Designing a minibinder against a CopG family protein

How can a small protein cover a surface where greasy and charged side chains sit side by side? This site on a CopG family ribbon-helix-helix protein from Nitrososphaeraceae mixes leucine and valine with lysine and aspartate, and a binder must bury the nonpolar groups without stranding the charges. Every structure and binding outcome here is a computational prediction, and none is measured.

The target, possibly one domain of a larger protein: MKTATKRRKSATEGVTFRLPSDNLEQLCKEAETRQISVNTLVNQIVNEHLDWHLYAAQAKLYYVPKPFISRVLEKFTEQQLSELAEASAKKDFVDIGLLLRGEFTMSSFLSILENWSRISDIPYRAEEIENTQKIIIEHNMGSKYSYLFKEIYRLLLENSFETKAKFDITDNTIVLTFDQGARPLEKETEC

The 64-residue starting binder: MIIRFYFKVYFRNGSKKRIEIDIPVDPDEIFLSARRAQEIAEKLYEDDENVSDIRVVRAVKVEE

Computed backbone of the complex, before any changes:
């Protein structure tokens, strides 16, 4: 039930850029490889920059090899990871939401989860069946990663957003399932 | 800029209370604002033995 701020059919305007010819040639070649137009590719690049890279450094985000992080996490017990998750969900992820989306809400959390997965080349799928949302994240970074982030997501959903979620995890996948259509604390049903 | 943090205060008897804390921050300092807000909220209730938990539930940028 979002208004025009969310799902407006975007108006477009034309503008002409002059680009170095080598850059334009590379953009055209990449667009052909992806089987999209150059216009589509350029819009994807601009959106990625405006939605993410402008704010990533302020959010203290930077590039780290996935296998290195996996090995670091393996040195921790689940108890230690639970303590880290509680601290992170209570503080760090609130700030990350504010920096990347200008707010910490259920909507911004879900948007960041999807965008972060895409930027990190982590397969992300979302399915909605009736009133149930199912999100599948195939991170391929080991069981300690699955445990840590499952705990972070659980704490955010349950404690901050009062949304009960079910988690199924493997060494390489996090599946979370929650009912978004029956949110009992929506203002229209609460006093 | 100002960031408004919304907290829910949980009491041992099961009751709950909502509070708001506004934090003035420079754009370069946003990353630490949740910690500052949490510390302020906890300090407001540090002498209240009936408080069991204080949880952030929302935060937004507000004008000015």

Each design is compared with the reference, the best so far, which is initially the starting binder.

1. V56I leaves the modelled chance of binding about the same. The extra carbon on the binder's third strand trades contact with target F104 for contact with V94, while the backbone hydrogen bond to S160 persists. The reference keeps valine.

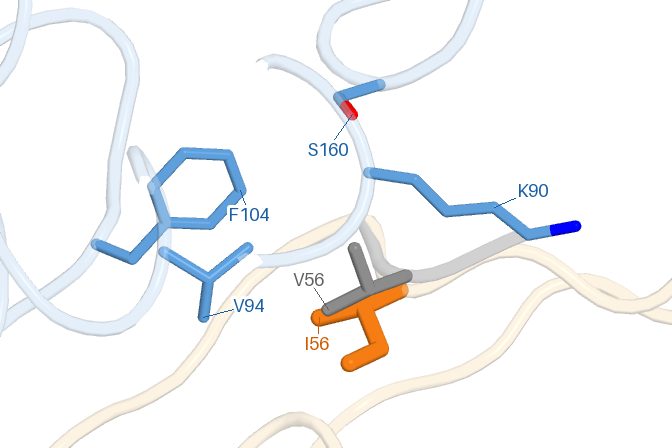
V56I near K90, V94, F104 and S160, with the old side chain gray, the new one orange and target residues blue, as in all close-ups. Throughout, dashed lines are the polar contacts of just the one model drawn; only those that persist from model to model count as bonds in the text.

2. L32G makes the binder more likely to bind, by the model. Leucine, in the loop before the binder's helix, only grazes target D95, whereas glycine forms a backbone hydrogen bond with it. Glycine's flexibility probably lets the loop turn toward the carboxylate. This becomes the reference.

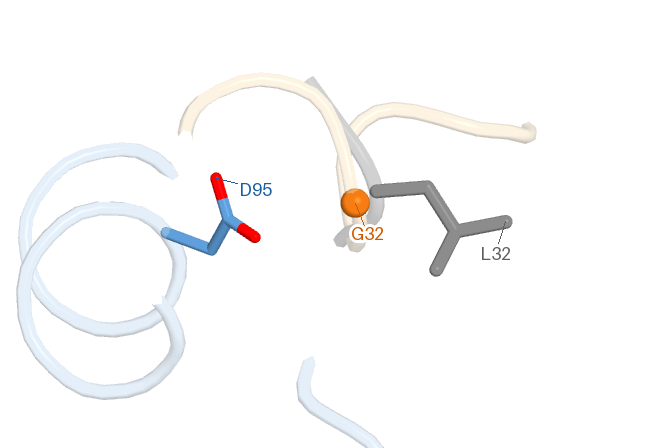
L32G beside target D95.

3. With V56I+E63S, binding is predicted to be more likely, and both are kept. I56 adds packing on target F104, which valine lacks in the reference, while position 63 has no lasting contact either way. Binder R18 gains a salt bridge to target E162, and binder K61 stops packing on G102. V56I alone was neutral in the starting binder, so the credit cannot be assigned.

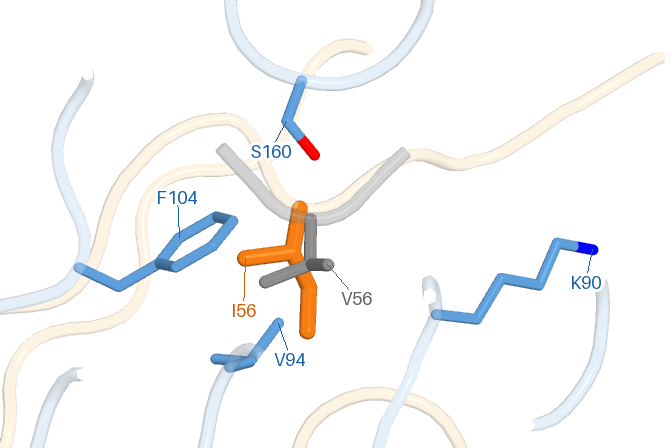
V56I with target K90, V94, F104 and S160.

4. K61L makes no real difference to the prediction and is not kept. Leucine, near the end of the third strand, preserves the backbone hydrogen bond to target G102 and packs on G102 and T3. Binder S33 gains a hydrogen bond to D95 but binder R18 loses its salt bridge, so the changes may cancel.

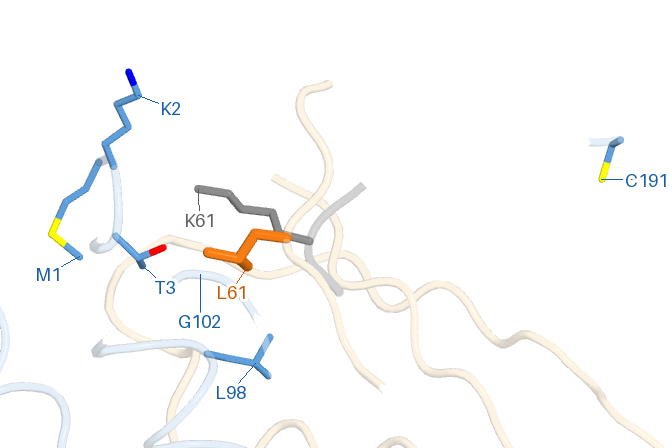
K61L with target residues including T3, L98 and G102.

5. R18L is about as likely to bind as the reference, by the model. The second strand loses its salt bridge to target E162, and leucine finds no steady partner. That ion pair seems to contribute little, as is common for pairs exposed to water. Arginine stays.

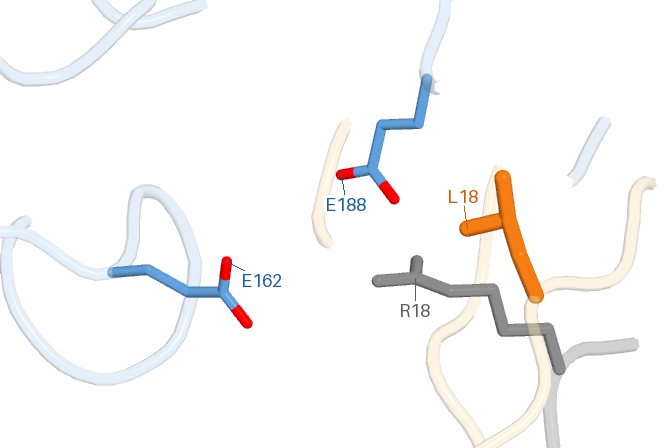
R18L near target E162 and E188.

6. F31W raises the modelled likelihood of binding and is carried forward. Both rings at this loop position lie against target K60, D92, D95 and L99, but tryptophan reaches I96 and gives up A59. The larger indole plausibly fills this partly greasy, partly charged patch more completely.

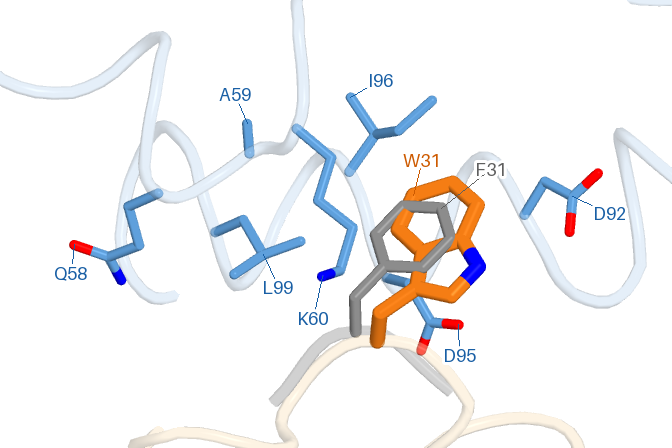
F31W among target A59, K60, D92, D95, I96 and L99.

7. R18K+W31I+A34P is far less likely to bind, by the model, and is discarded. It cannot be placed reliably on the target, so its contacts are unknown. Isoleucine removes the broad ring at 31, and proline lacks the backbone NH with which binder A34 probably bonds to target D95. Both look more suspect than the mild change at 18, though neither is tested alone.

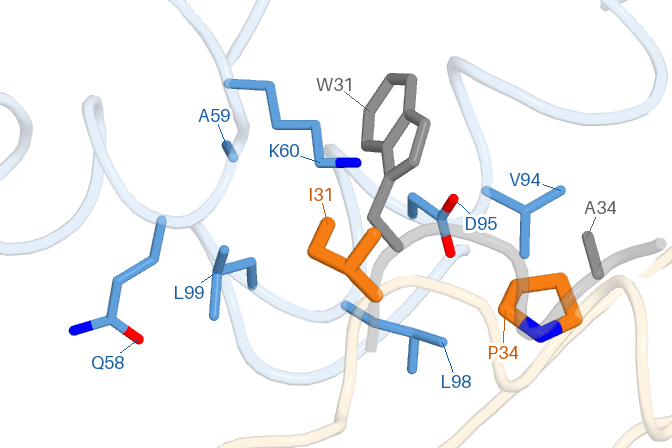
W31I and A34P with target residues including K60, V94, D95 and L99.

8. For I3Y+A59L, the predicted chance of binding falls sharply, and both are dropped. Again no trustworthy arrangement emerges. In the reference, binder I3 and A59 sit on the first and third strands against target L98, and A59 pairs its backbone with F104. Larger side chains may crowd this junction or disturb the binder's fold.

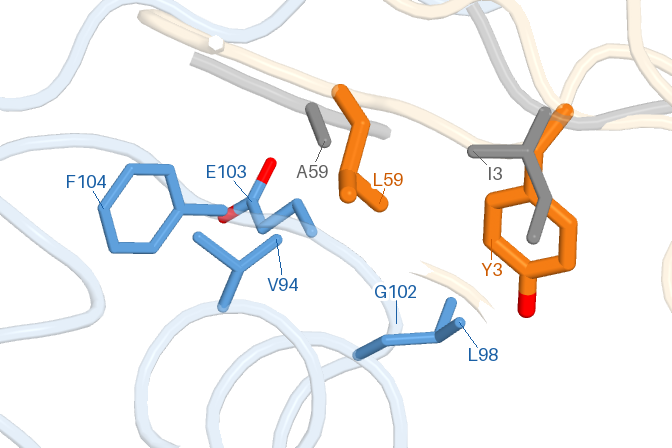
A59L and I3Y near target V94, L98 and F104.

9. Y10L leaves the prediction essentially unchanged. Tyrosine on the first strand only brushes target E162, and leucine makes no lasting contact, which suggests a peripheral position. The reference stands.

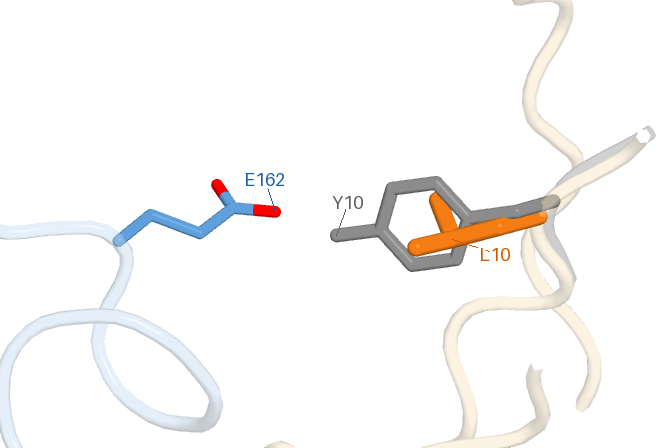
Y10L near target E162.

10. After K17R, binding is neither more nor less likely, by the model. Lysine on the second strand rests against C191, the target's last residue, and arginine lets it go. A contact with a probably mobile chain end may be worth little. Lysine remains.

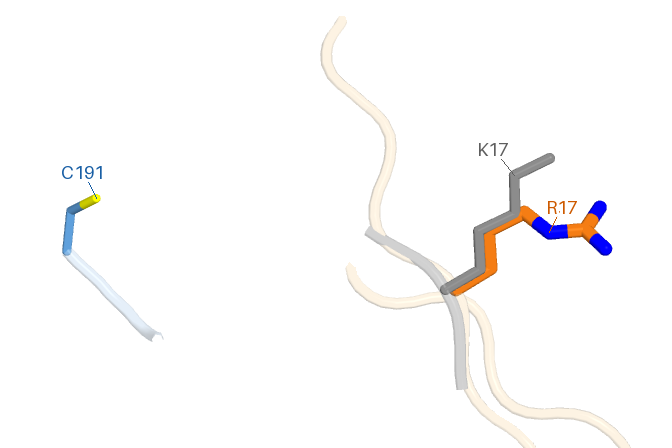
K17R near target C191.

11. K16L+W31E+V57L is predicted to be much less likely to bind and is set aside. Binder E31 forms a salt bridge with target K60 but abandons D92, D95, I96 and L99. Position 16 stays off the interface, and L57 adds E162 to its S160 contact, while the third strand loses contact with T105 and E103 and its backbone bond to G102. Swapping a large ring for a carboxylate near target aspartates is a plausible cause, but is not isolated.

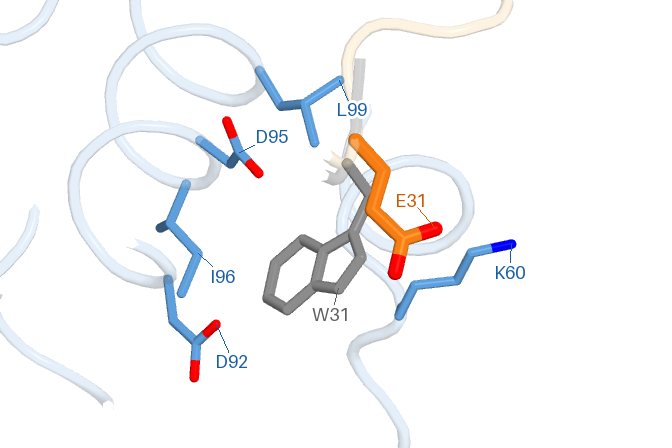
W31E with target K60, D92, D95, I96 and L99.

12. The model rates R55W more likely to bind, making it the reference. Arginine on the third strand touches and hydrogen-bonds to target N159. Tryptophan spreads across E86, A89, K90, L155, N159 and S160, and hydrogen-bonds to S160. Binder D53 now pairs with K90, although it also nears the like-charged E86. The broad ring apparently outweighs the loss of binder V60's contact with E103 and K61's backbone bond to G102.

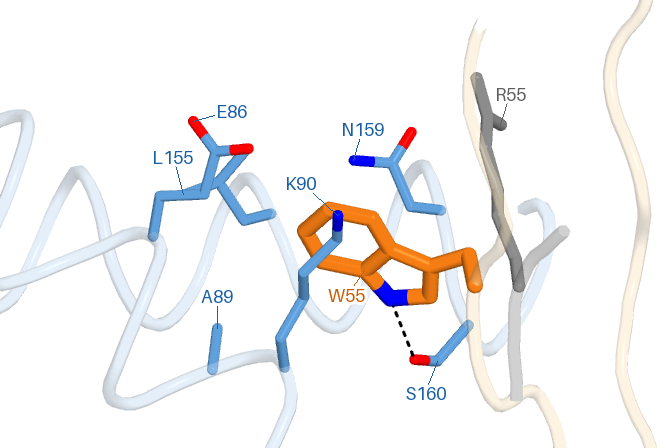
R55W among target E86, A89, K90, L155, N159 and S160.

13. V57I has no appreciable effect on predicted binding. Either branched side chain rests on target S160, and the added carbon reaches nothing new. Valine is retained.

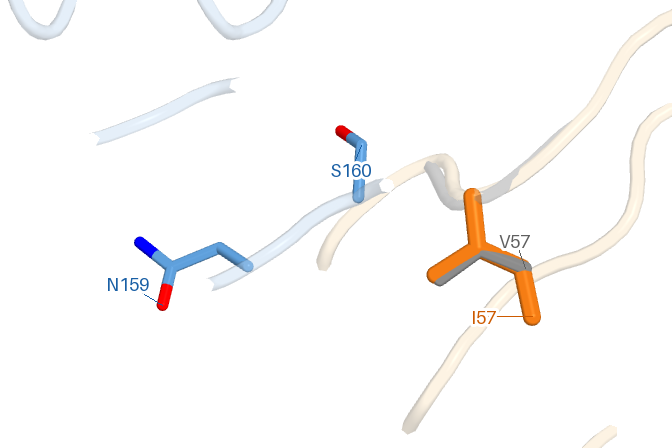
V57I beside target N159 and S160.

14. V57P+R58E comes out level with the reference in the model and is not adopted. The new third-strand residues still touch target S160 and T105, respectively. Binder K8 gains a hydrogen bond to the backbone of N159, while I56 loses F104. Tolerance of both a proline and a charge reversal suggests that these side chains matter little.

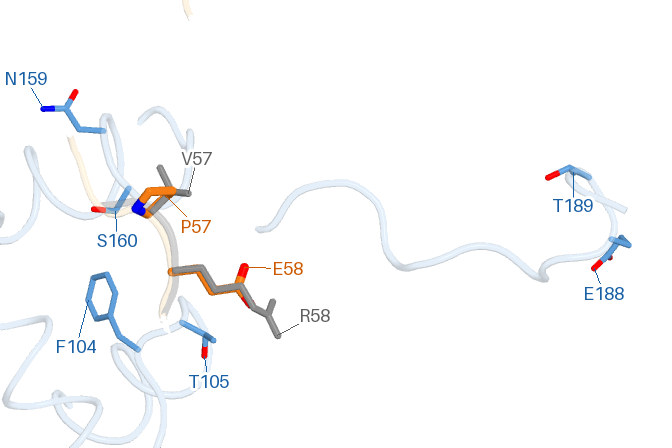
V57P and R58E with target residues including F104, T105, N159 and S160.

15. F5W+I54W+A59E makes binding far less likely, by the model, and none is kept. There are new contacts: binder W5 reaches target V94, W54 makes a backbone hydrogen bond to K90, and E59 touches E103. However, a hydrogen bond from E59 to the F104 backbone replaces the backbone-to-backbone pairing, binder I3 leaves L98, and W31 leaves L99. Added bulk and a charge beside L98 may unsettle the nonpolar centre.

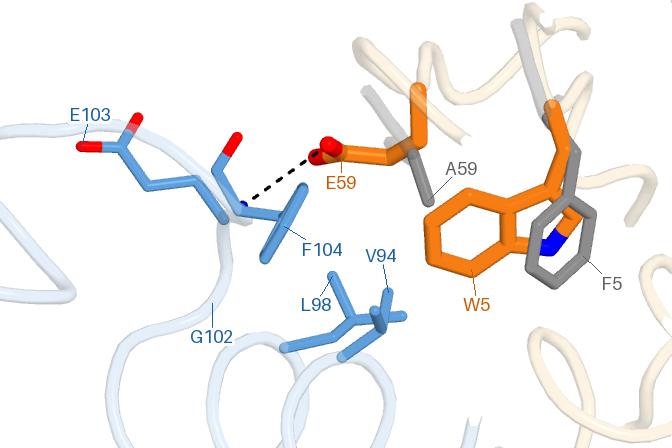
A59E and F5W near target V94, L98, E103 and F104.

16. With A34S+I56L, the modelled likelihood of binding drops steeply, so the reference stands. Binder S34 adds hydrogen bonds to target D95 and the K91 backbone, but no longer packs on K91, and binder S33 loses its backbone bond to D95. L56 keeps isoleucine's partners, V94, F104 and S160. Burying a hydroxyl may be costly, and leucine suits a strand less well, but the contacts do not explain so large a fall.

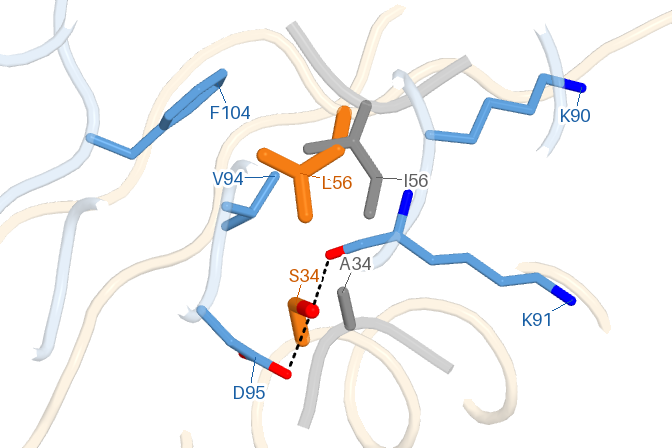
A34S and I56L with target K90, K91, V94, D95 and F104.

17. R35E+Q38L+K61I is more likely to bind, by the model, and all are carried forward. On the binder's helix, E35 replaces a positive charge beside target K91 with a salt bridge. L38 lies against K90 and K91, where glutamine barely reached K90, probably using the lysines' hydrocarbon stems. I61 restores the backbone bond to G102, and binder I30, S33 and I54 gain contacts with L98, D95 and K90, respectively. The gain belongs to the combination.

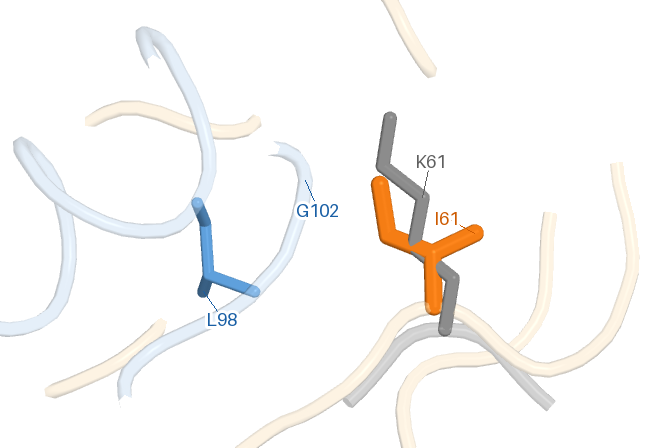
K61I beside target L98 and G102.

18. S33A+A34G+I61M leaves predicted binding roughly where it was and is not kept. Binder positions 33 and 34 shed a side-chain hydrogen bond to target D95 and packing on K91 and V94, yet both keep their backbone bonds to D95. M61 only skims G102, and binder A59 leaves L98. The backbone may do most of the work at the start of this helix.

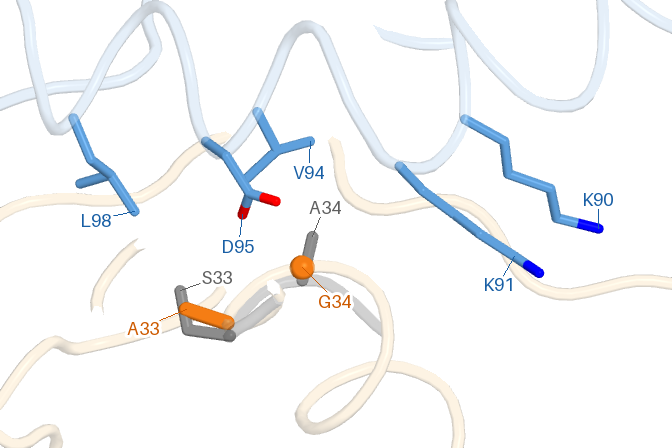
A34G and S33A with target residues including K91, V94 and D95.

The best overall is design 17, which carries F31W+L32G+R35E+Q38L+R55W+V56I+K61I+E63S. The model places it confidently and finds it far more likely to bind than the starting binder.

Its sequence: MIIRFYFKVYFRNGSKKRIEIDIPVDPDEIWGSAERALEIAEKLYEDDENVSDIWIVRAVIVSE

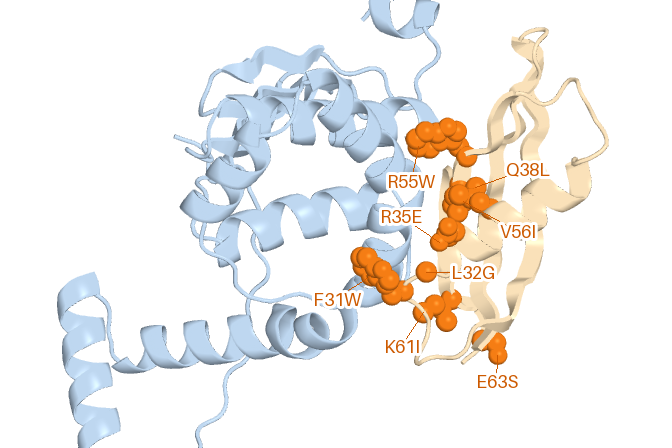
The final complex, with the target pale blue, the binder pale orange and side chains that differ from the start as orange spheres.

So what does this target want? The predictions favor tryptophan at binder position 31, against target I96 and L99, and at 55, against A89, K90 and L155. They also favor glycine at 32, which joins the backbone of 33 and 34 in hydrogen-bonding to target D95. Each of these three substitutions helps on its own.

The binder's third strand makes backbone bonds to target S160, F104 and G102, with isoleucine at 56, alanine at 59 and isoleucine at 61 in the best design. Binder I3, F5 and I30 cover target L98. Glutamate at 35 and leucine at 38 suit the target's K90 and K91, though their support comes only from a combination. Binder positions 10, 17, 18, 57 and 58 appear more forgiving.

The predictions argue against losing the ring at 31, placing proline at 34, pairing serine at 34 with leucine at 56, or adding bulk or charge at 3, 5 and 59 around target L98. Each warning comes from substitutions made together, so it marks a risk without identifying a single cause.